The target is an AsnC/Lrp ligand binding domain-containing transcription regulator from Alphaproteobacteria, possibly just one domain of it: MRRLFVQIKCKLGLWRGIANEIAIKELHSEIYSNNGEYDIVTKTYLENFNEAPNLVSKMMSNIEGIEKTSTMFAFDPF

The starting binder is an antibody Fv: VH: DVQLQESGPSLVKPSQTLSLTCSVTGDSITSGRWSWIRKFPGNRLEYMGYVPRHRSPTYNPSLKSRISITRDTSKNQYYLDLNSVTTEDTATYYCANLAKGYWGQGTLVTVSA VL: DIVLTQSPATLSVTPGNSVSLSCRASQSVDRALHWYQQKSHESPRLLIKFATRSESGIPSRFSGSGSGTDFTLSINSVETEDFGMYFCQQLMGLPYTFGGGTKLEIK

Modelled complex:
């Protein structure tokens, strides 16, 4: 199983609504609010990393107020 | 095109279990929130619950002791079981994906002796 | 549970006139509010998602506004096909409750 992490930075005051929009899509495996540079983090289990571009595109589509995202592939657990 | 189709009995006796199937074509149930919703006589809609991607199903607390929502990803189907039904469970039952706005046609289930 | 109160319960309108339907939440739902149309013997049809965002294929005469606790569905120049039931639904907190509906009927 491959692991994909996406961190999301939202416009001020919009993170709860954006988190809810992402949550309802349920394209992720896990979603959390977090503090720090980003407001939201998702974790998704994939069969192959080549699935990631399509999934991230669908996850972010039609959601207003996202300022930036950071996508990370996790290769091996320790 | 995505289609959701409810199937199951139209008549259930009181105290029995109401069992319905939602068959989904054109999209995969492995992702998304796949829900059951019912509409009572008199136009009242009630959200019943959903089955998520990788977590246990989430239920309306009013039904928690009687409801079970399960899925079979190999058949692309998900299911509703409602135990110990009464005549007050008579309703039109819908399967739905609320994020995408997909709804089945609905199936009327009558609970009567 | 988050209670949604729709008003009025019934709204009579002459085709060509404009109307506004109200949905009020018992607590903030931010922008997580959907509007549906349901005609007799049909499934609900999603019109507006997340308070203001029109669903694909919905006529431009339908629009949504509001956030927090007060929401409005506006229909400019009502057409005969628009008569039926309208429901709001909140998607902020489980269970995802519905309003009691507004019946839009011909005057």
């Amino acid at each position: 199983m491959r692991r994909l992490f996406v961190q999301i930075k939202c416009k001020l005051g919009l993170w709860r609504g954006i988190a809810n929009e992402i949550a309802i899509k349920e394209l992720h495996s896990e979603i959390y609010s977090n503090n720090g540079e980003y407001d939201i983090v998702t974790k998704t289990y994939l069969e192959n990393f080549n699935e990631a571009p399509n999934l991230v595109s669908k996850m972010m589509s039609n959601i207003e107020g996202i300022e930036k995202t950071s996508t990370m592939f996790a290769f091996d657990p320790f | 095109d995505v289609q959701l189709q409810e199937s199951g009995p139209s008549l259930v006796k009181p105290s029995q279990t109401l069992s319905l199937t939602c068959s989904v074509t054109g999209d995969s149930i492995t992702s998304g929130r796949w829900s059951w919703i019912r509409k009572f006589p008199g136009n009242r809609l009630e959200y019943m619950g959903y089955v998520p991607r990788h977590r246990s199903p989430t239920y309306n607390p009013s039904l928690k002791s009687r409801i079970s929502i399960t899925r079979d990803t190999s058949k692309n189907q998900y299911y509703l079981d409602l135990n110990s039904v009464t005549t007050e469970d008579t309703a039109t039952y819908y399967c739905a994906n609320l994020a995408k706005g997909y709804w089945g046609q609905g199936t009327l289930v009558t609970v009567s002796a | 549970d988050i209670v949604l109160t729709q008003s009025p319960a019934t709204l009579s309108v002459t085709p060509g006139n404009s109307v506004s339907l109200s949905c009020r939440a018992s607590q903030s739902v931010d922008r997580a509010l959907h509007w549906y149309q349901q005609k007799s013997h049909e499934s609900p049809r999603l019109l507006i998602k997340f308070a203001t965002r029109s669903e694909s294929g919905i006529p431009s005469r339908f629009s949504g506004s509001g956030s927090g606790t007060d929401f409005t569905l506006s229909i400019n120049s009502v057409e005969t096909e628009d008569f039926g039931m309208y429901f709001c639904q909140q998607l902020m907190g489980l269970p995802y409750t519905f309003g009691g509906g507004t019946k839009l009927e011909i005057k």

The site centers on a target helix carrying N20, E21, I24 and K25, and the loop that follows at E26 and L27. Heavy chain (HC) residues R33 and R55 form salt bridges with target E26, while HC R53 and H54 reach the strands at target S29 and Y45. The light chain (LC) lies along the helix, with LC F50 and L91 against target I24, and LC R31 and R53 paired with target E21. Numbering runs sequentially along each chain and follows no antibody scheme. All the complexes here are modelled, so every binding outcome is a prediction rather than a measurement.

Trial 1 makes HC G32N in CDR-H1, which is expected to hurt. The glycine forms backbone-to-backbone hydrogen bonds with target K25 and E26. Asparagine could in principle keep these, but the variant cannot be placed reliably on the target, so the cause is unclear. The starting design remains the parent.

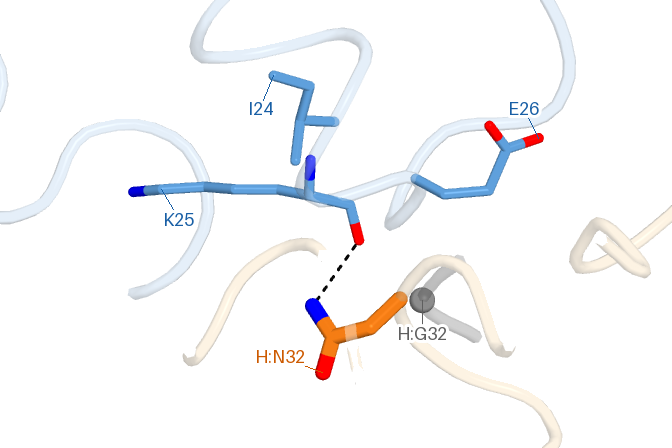
HC G32N is shown beside target I24, K25 and E26, with the old side chain gray, the new one orange and target residues blue, as in all the close-ups. Each close-up shows one of several predicted models, with close polar atoms joined by dashes; the text follows the consensus of the predictions, so the two can differ.

Trial 2 tries HC R33Y, and the modelled interface deteriorates sharply. The arginine hydrogen-bonds to the backbone of target A23, lies against I24 and E26, and pairs with the E26 carboxylate. The tyrosine variant has no dependable binding pose. A neutral ring cannot form that salt bridge and probably struggles to match the reach of arginine.

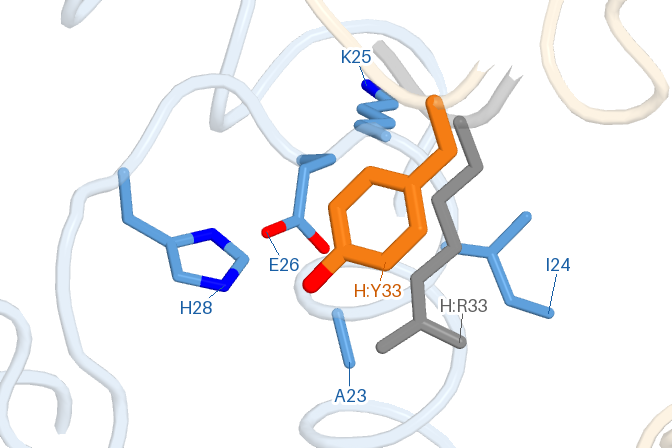
HC R33Y, laid onto the parent's pose, is shown with target A23, I24, K25, E26 and H28.

In trial 3, the CDR-H2 pair HC P52S/T58Y is expected to hurt. The proline rests against target E26, whereas the threonine makes no steady contact. Losing the proline's packing or its restraint on the loop is a plausible cause, but the new pose is uncertain and both substitutions arrive together.

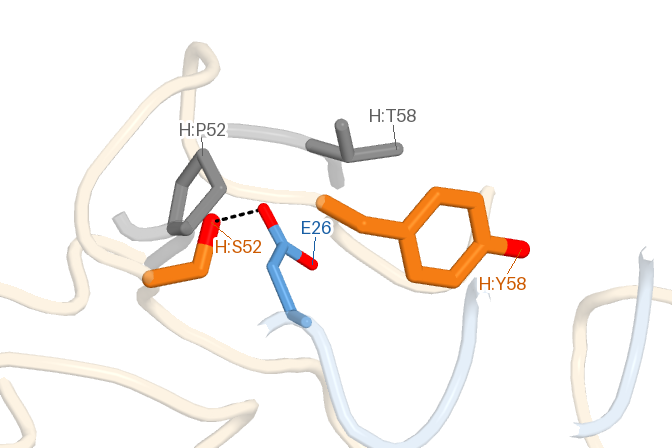
HC P52S/T58Y is shown with target E26.

Trial 4 brings HC S31Y/G32W, and the modelled interface improves. Where the serine only grazes target E26 and L27, the tyrosine packs against L27 and L55 and hydrogen-bonds to E51. The tryptophan covers target K25 and L27, keeping the backbone hydrogen bond to E26 but not the one to K25.

Both rings appear to bury nonpolar surface that the small residues leave uncovered, although their shares cannot be separated. Evidently HC position 32 has room for a large side chain in this setting, so bulk alone is an unlikely explanation for trial 1. This variant becomes the parent.

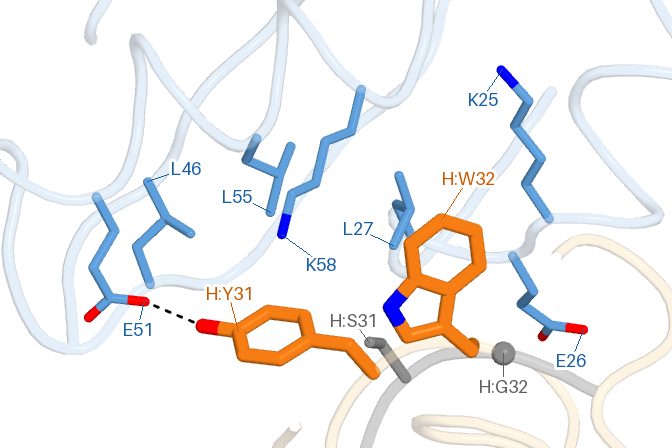
HC S31Y/G32W is shown among target K25, E26, L27, L46, E51, L55 and K58.

Trial 5 combines HC R33Y with LC F50E and is expected to hurt badly. Along with the arginine's hold on target A23, I24 and E26, it removes a phenyl ring lying against target E21 and I24. No trustworthy pose emerges. A carboxylate beside target E21 may be repelled, but the HC substitution is already very damaging alone.

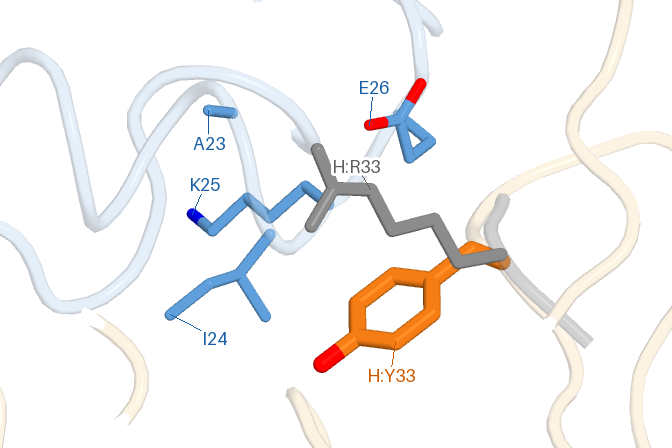
HC R33Y is shown with target A23, I24, K25 and E26.

With HC Y31H/R33K in trial 6, the modelled interface deteriorates greatly. The parent's tyrosine engages target L27, L55 and E51, and its arginine spans A23 to E26, but the replacements cannot be located with confidence. Lysine keeps the charge and lacks the branched guanidinium that can serve a carbonyl and a carboxylate at once. That may matter, as may the smaller ring of histidine.

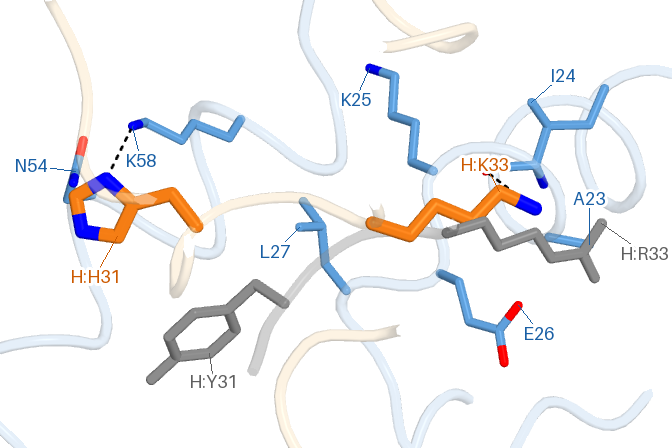
HC Y31H/R33K is shown with target A23, I24, K25, E26, L27, N54 and K58.

Trial 7, HC Y31R/R33Y, is expected to hurt severely. Swapping the two side chains preserves the loop's composition and charge, yet leaves the binding pose unresolved. Placement seems to be what counts, with the ring near target L27 and L55 and the cation near target E26.

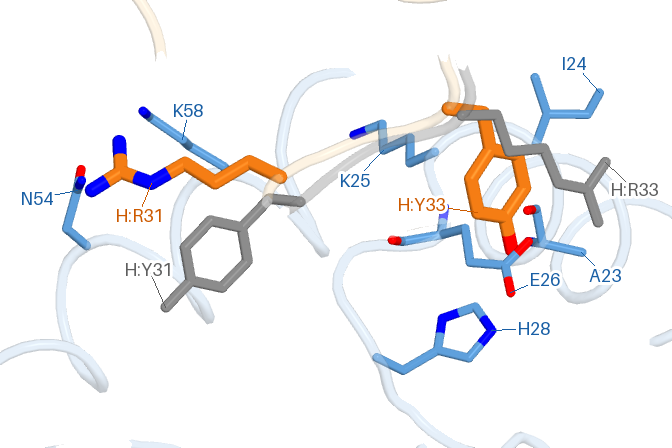
HC Y31R/R33Y, laid onto the parent's pose, is shown with target A23, I24, K25, E26, H28, N54 and K58.

Trial 8 introduces HC Y31N/R53I, and the modelled interface deteriorates markedly. In the parent, HC R53 hydrogen-bonds to target S29 and the backbone of Y45, which an isoleucine side chain cannot do. Asparagine also offers much less surface than tyrosine to target L27 and L55. Either loss could contribute, and the new complex is too uncertain to say more.

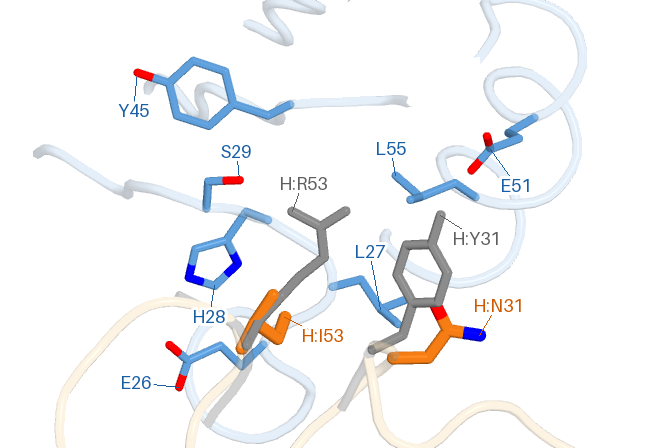
HC Y31N/R53I, laid onto the parent's pose, is shown with target E26, L27, H28, S29, Y45, E51 and L55.

In trial 9, LC R31Q/L91I is expected to hurt a great deal. The arginine forms salt bridges with target E21 and E64, while glutamine finds no lasting partner. Isoleucine still touches target I24 but loses the leucine's backbone hydrogen bond to target N20.

LC D30 gains packing and a salt bridge with target R16. Across the interface, however, HC Y31 and W32 lose their hydrogen bonds to target E51 and E26, and HC H54 stops packing against target S29. Such distant changes suggest that the whole Fv shifts.

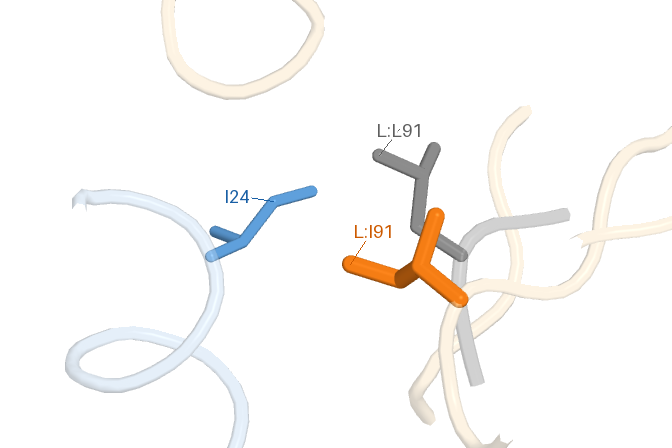
LC L91I is shown with target I24.

Trial 10 makes LC D30S/Y96K, and the modelled interface deteriorates steeply. The aspartate only brushes target G17 and the tyrosine only brushes target I24, so direct contacts explain little, and the variant has no reliable placement. Perhaps the tyrosine supports the pairing of the two antibody chains, or a lysine charge sits poorly near nonpolar target I24.

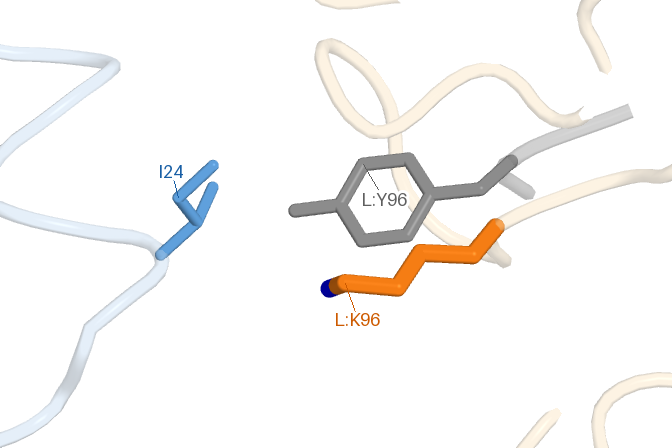
LC Y96K is shown with target I24.

Trial 11 pairs HC A99V with LC D30E, a combination expected to hurt. The CDR-H3 alanine fits against target I24 and K25, but valine keeps only I24. The glutamate gains a hydrogen bond to the target G17 backbone, and HC Y50 picks up target E26. Meanwhile HC W32 moves its backbone hydrogen bond from target E26 to K25, and HC Y31 loses target E51 and L55. The branched valine may nudge CDR-H1 out of position, though the glutamate could also be responsible.

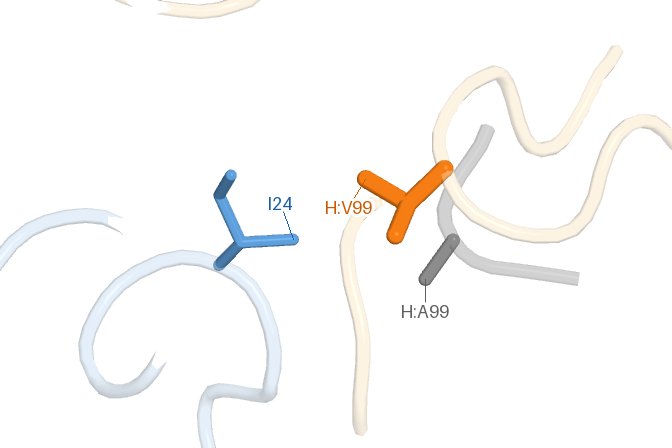
HC A99V is shown with target I24, with the parent laid onto the variant's pose.

With HC W32G/R53A in trial 12, the modelled interface deteriorates drastically. Gone are the indole over target K25 and L27 and the arginine that bonds to target S29 and Y45, and no convincing pose remains. Glycine is tolerated in the starting design, so the damage may reflect the missing arginine or the weakening of two loops at once.

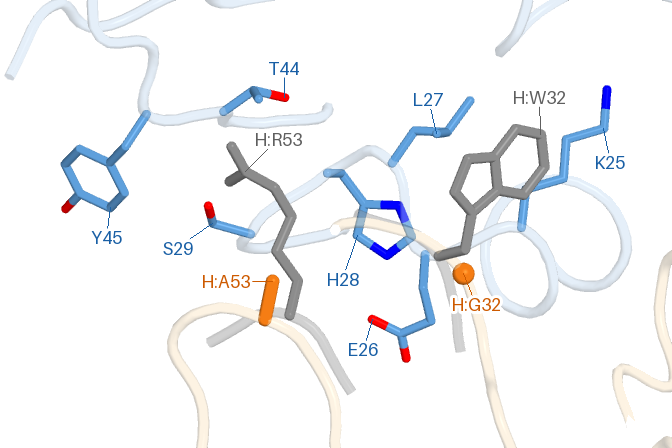
HC W32G/R53A is shown with target K25, E26, L27, H28, S29, T44 and Y45.

Trial 13, HC Y31A with LC F50Y, is expected to hurt substantially. Alanine merely skims target E26 and L27, giving up the tyrosine's packing on L27 and L55 and its bond to E51. The new LC tyrosine keeps target E21 but loses I24. Both chains thus shed nonpolar contact, which probably explains the result.

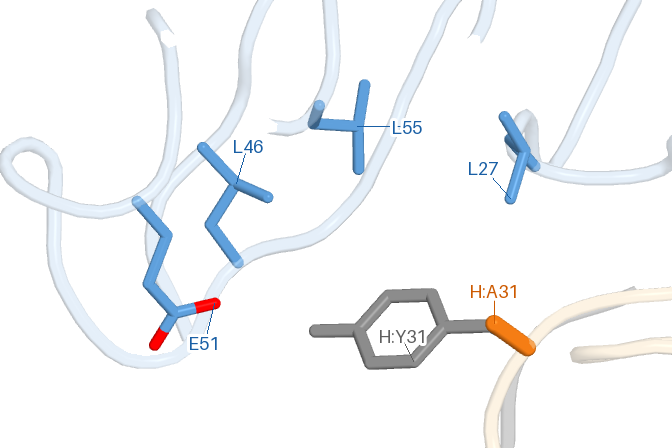
HC Y31A is shown with target L27, L46, E51 and L55.

Trial 14 tries HC H54Y/T58Y, which is expected to help. The histidine lies against target S29 and Y45 and hydrogen-bonds to S29. Its replacement extends that packing to target H28 and bonds to the Y45 backbone instead, a partner that HC R53 gives up. HC W32 also gains contact with target K58 while losing its backbone bond to target E26.

HC position 58 makes no steady contact before or after, so the longer ring at HC position 54 is the likelier source of the gain, although it is not tested alone. Both substitutions pass into the new parent.

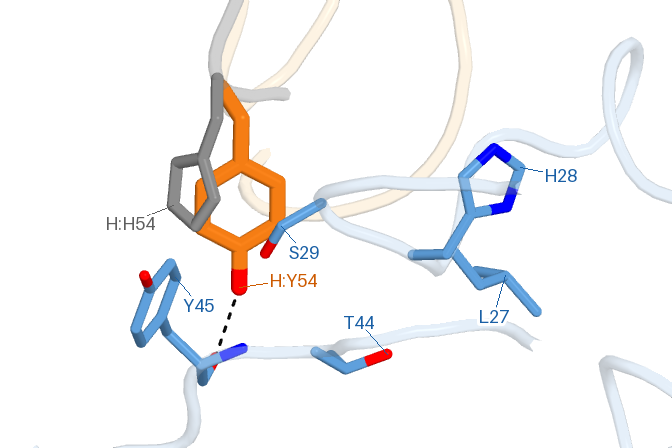
HC H54Y is shown with target L27, H28, S29, T44 and Y45.

In trial 15, HC P52I/Y54E makes the modelled interface deteriorate sharply. It removes the proline against target E26 and the ring spanning target H28, S29 and Y45, leaving the pose in doubt. Glutamate is presumably a poor substitute for that flat surface, and isoleucine may reshape the loop.

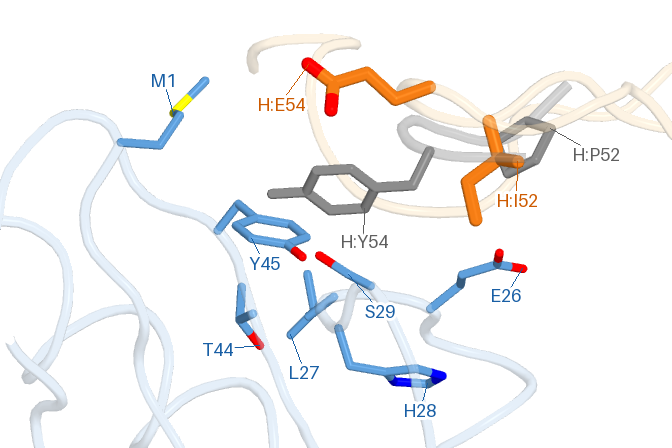
HC P52I/Y54E, laid onto the parent's pose, is shown with target M1, E26, L27, H28, S29, T44 and Y45.

Trial 16 makes HC K100N in CDR-H3, and it is expected to help. Neither residue touches the target consistently, so local contacts do not explain the gain. Elsewhere, HC D27 forms a salt bridge with target K58 and HC Y31 packs against the same lysine, while LC M92 loses contact with target N20. Removing a positive charge might ease the approach to a surface bearing target K25 and K58. The substitution is kept.

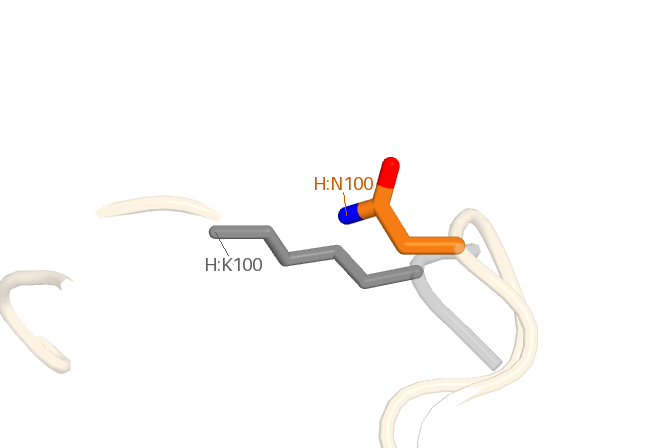
HC K100N is shown with no target residue close enough to be drawn.

The best design carries HC S31Y/G32W/H54Y/T58Y/K100N with an unchanged LC, and its confidently modelled interface is predicted to be far better than the starting one: VH: DVQLQESGPSLVKPSQTLSLTCSVTGDSITYWRWSWIRKFPGNRLEYMGYVPRYRSPYYNPSLKSRISITRDTSKNQYYLDLNSVTTEDTATYYCANLANGYWGQGTLVTVSA VL: DIVLTQSPATLSVTPGNSVSLSCRASQSVDRALHWYQQKSHESPRLLIKFATRSESGIPSRFSGSGSGTDFTLSINSVETEDFGMYFCQQLMGLPYTFGGGTKLEIK

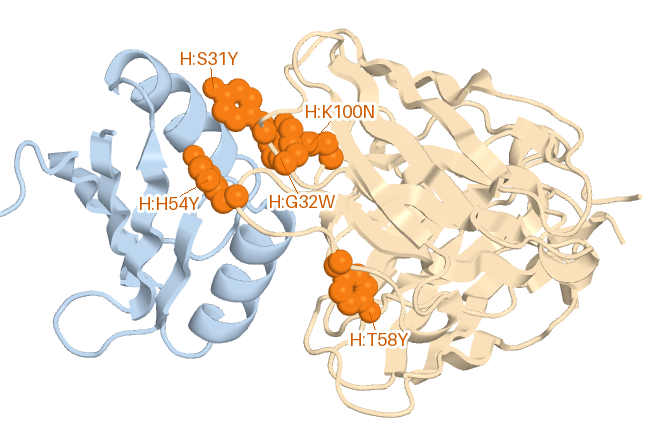
The whole final complex is shown with the target pale blue, the binder pale orange and the side chains that differ from the start as orange spheres.

For this target, the predictions favor arginines facing the acidic residues, surrounded by aromatic packing. HC R33 has the clearest support, joining target A23, I24 and E26. In the final model HC R55 also pairs with target E26, HC R53 with target E51 and LC R53 with target E21, while acidic HC D27 meets target K58. Large rings are favored at HC positions 31 and 32, over target K25, L27 and K58, and tyrosine at HC position 54, against target H28, S29, T44 and Y45. Target I24 is best served by the nonpolar cover of LC F50, LC L91 and the small HC A99, and asparagine is preferred to lysine at HC position 100.

The predictions argue against replacing HC R33, putting asparagine at HC position 32, or trading the interface rings for small or charged side chains. They also favor keeping HC P52 and R53 and LC D30, R31 and Y96, though the evidence for these, as for the rings and the residues covering target I24, comes only from paired substitutions.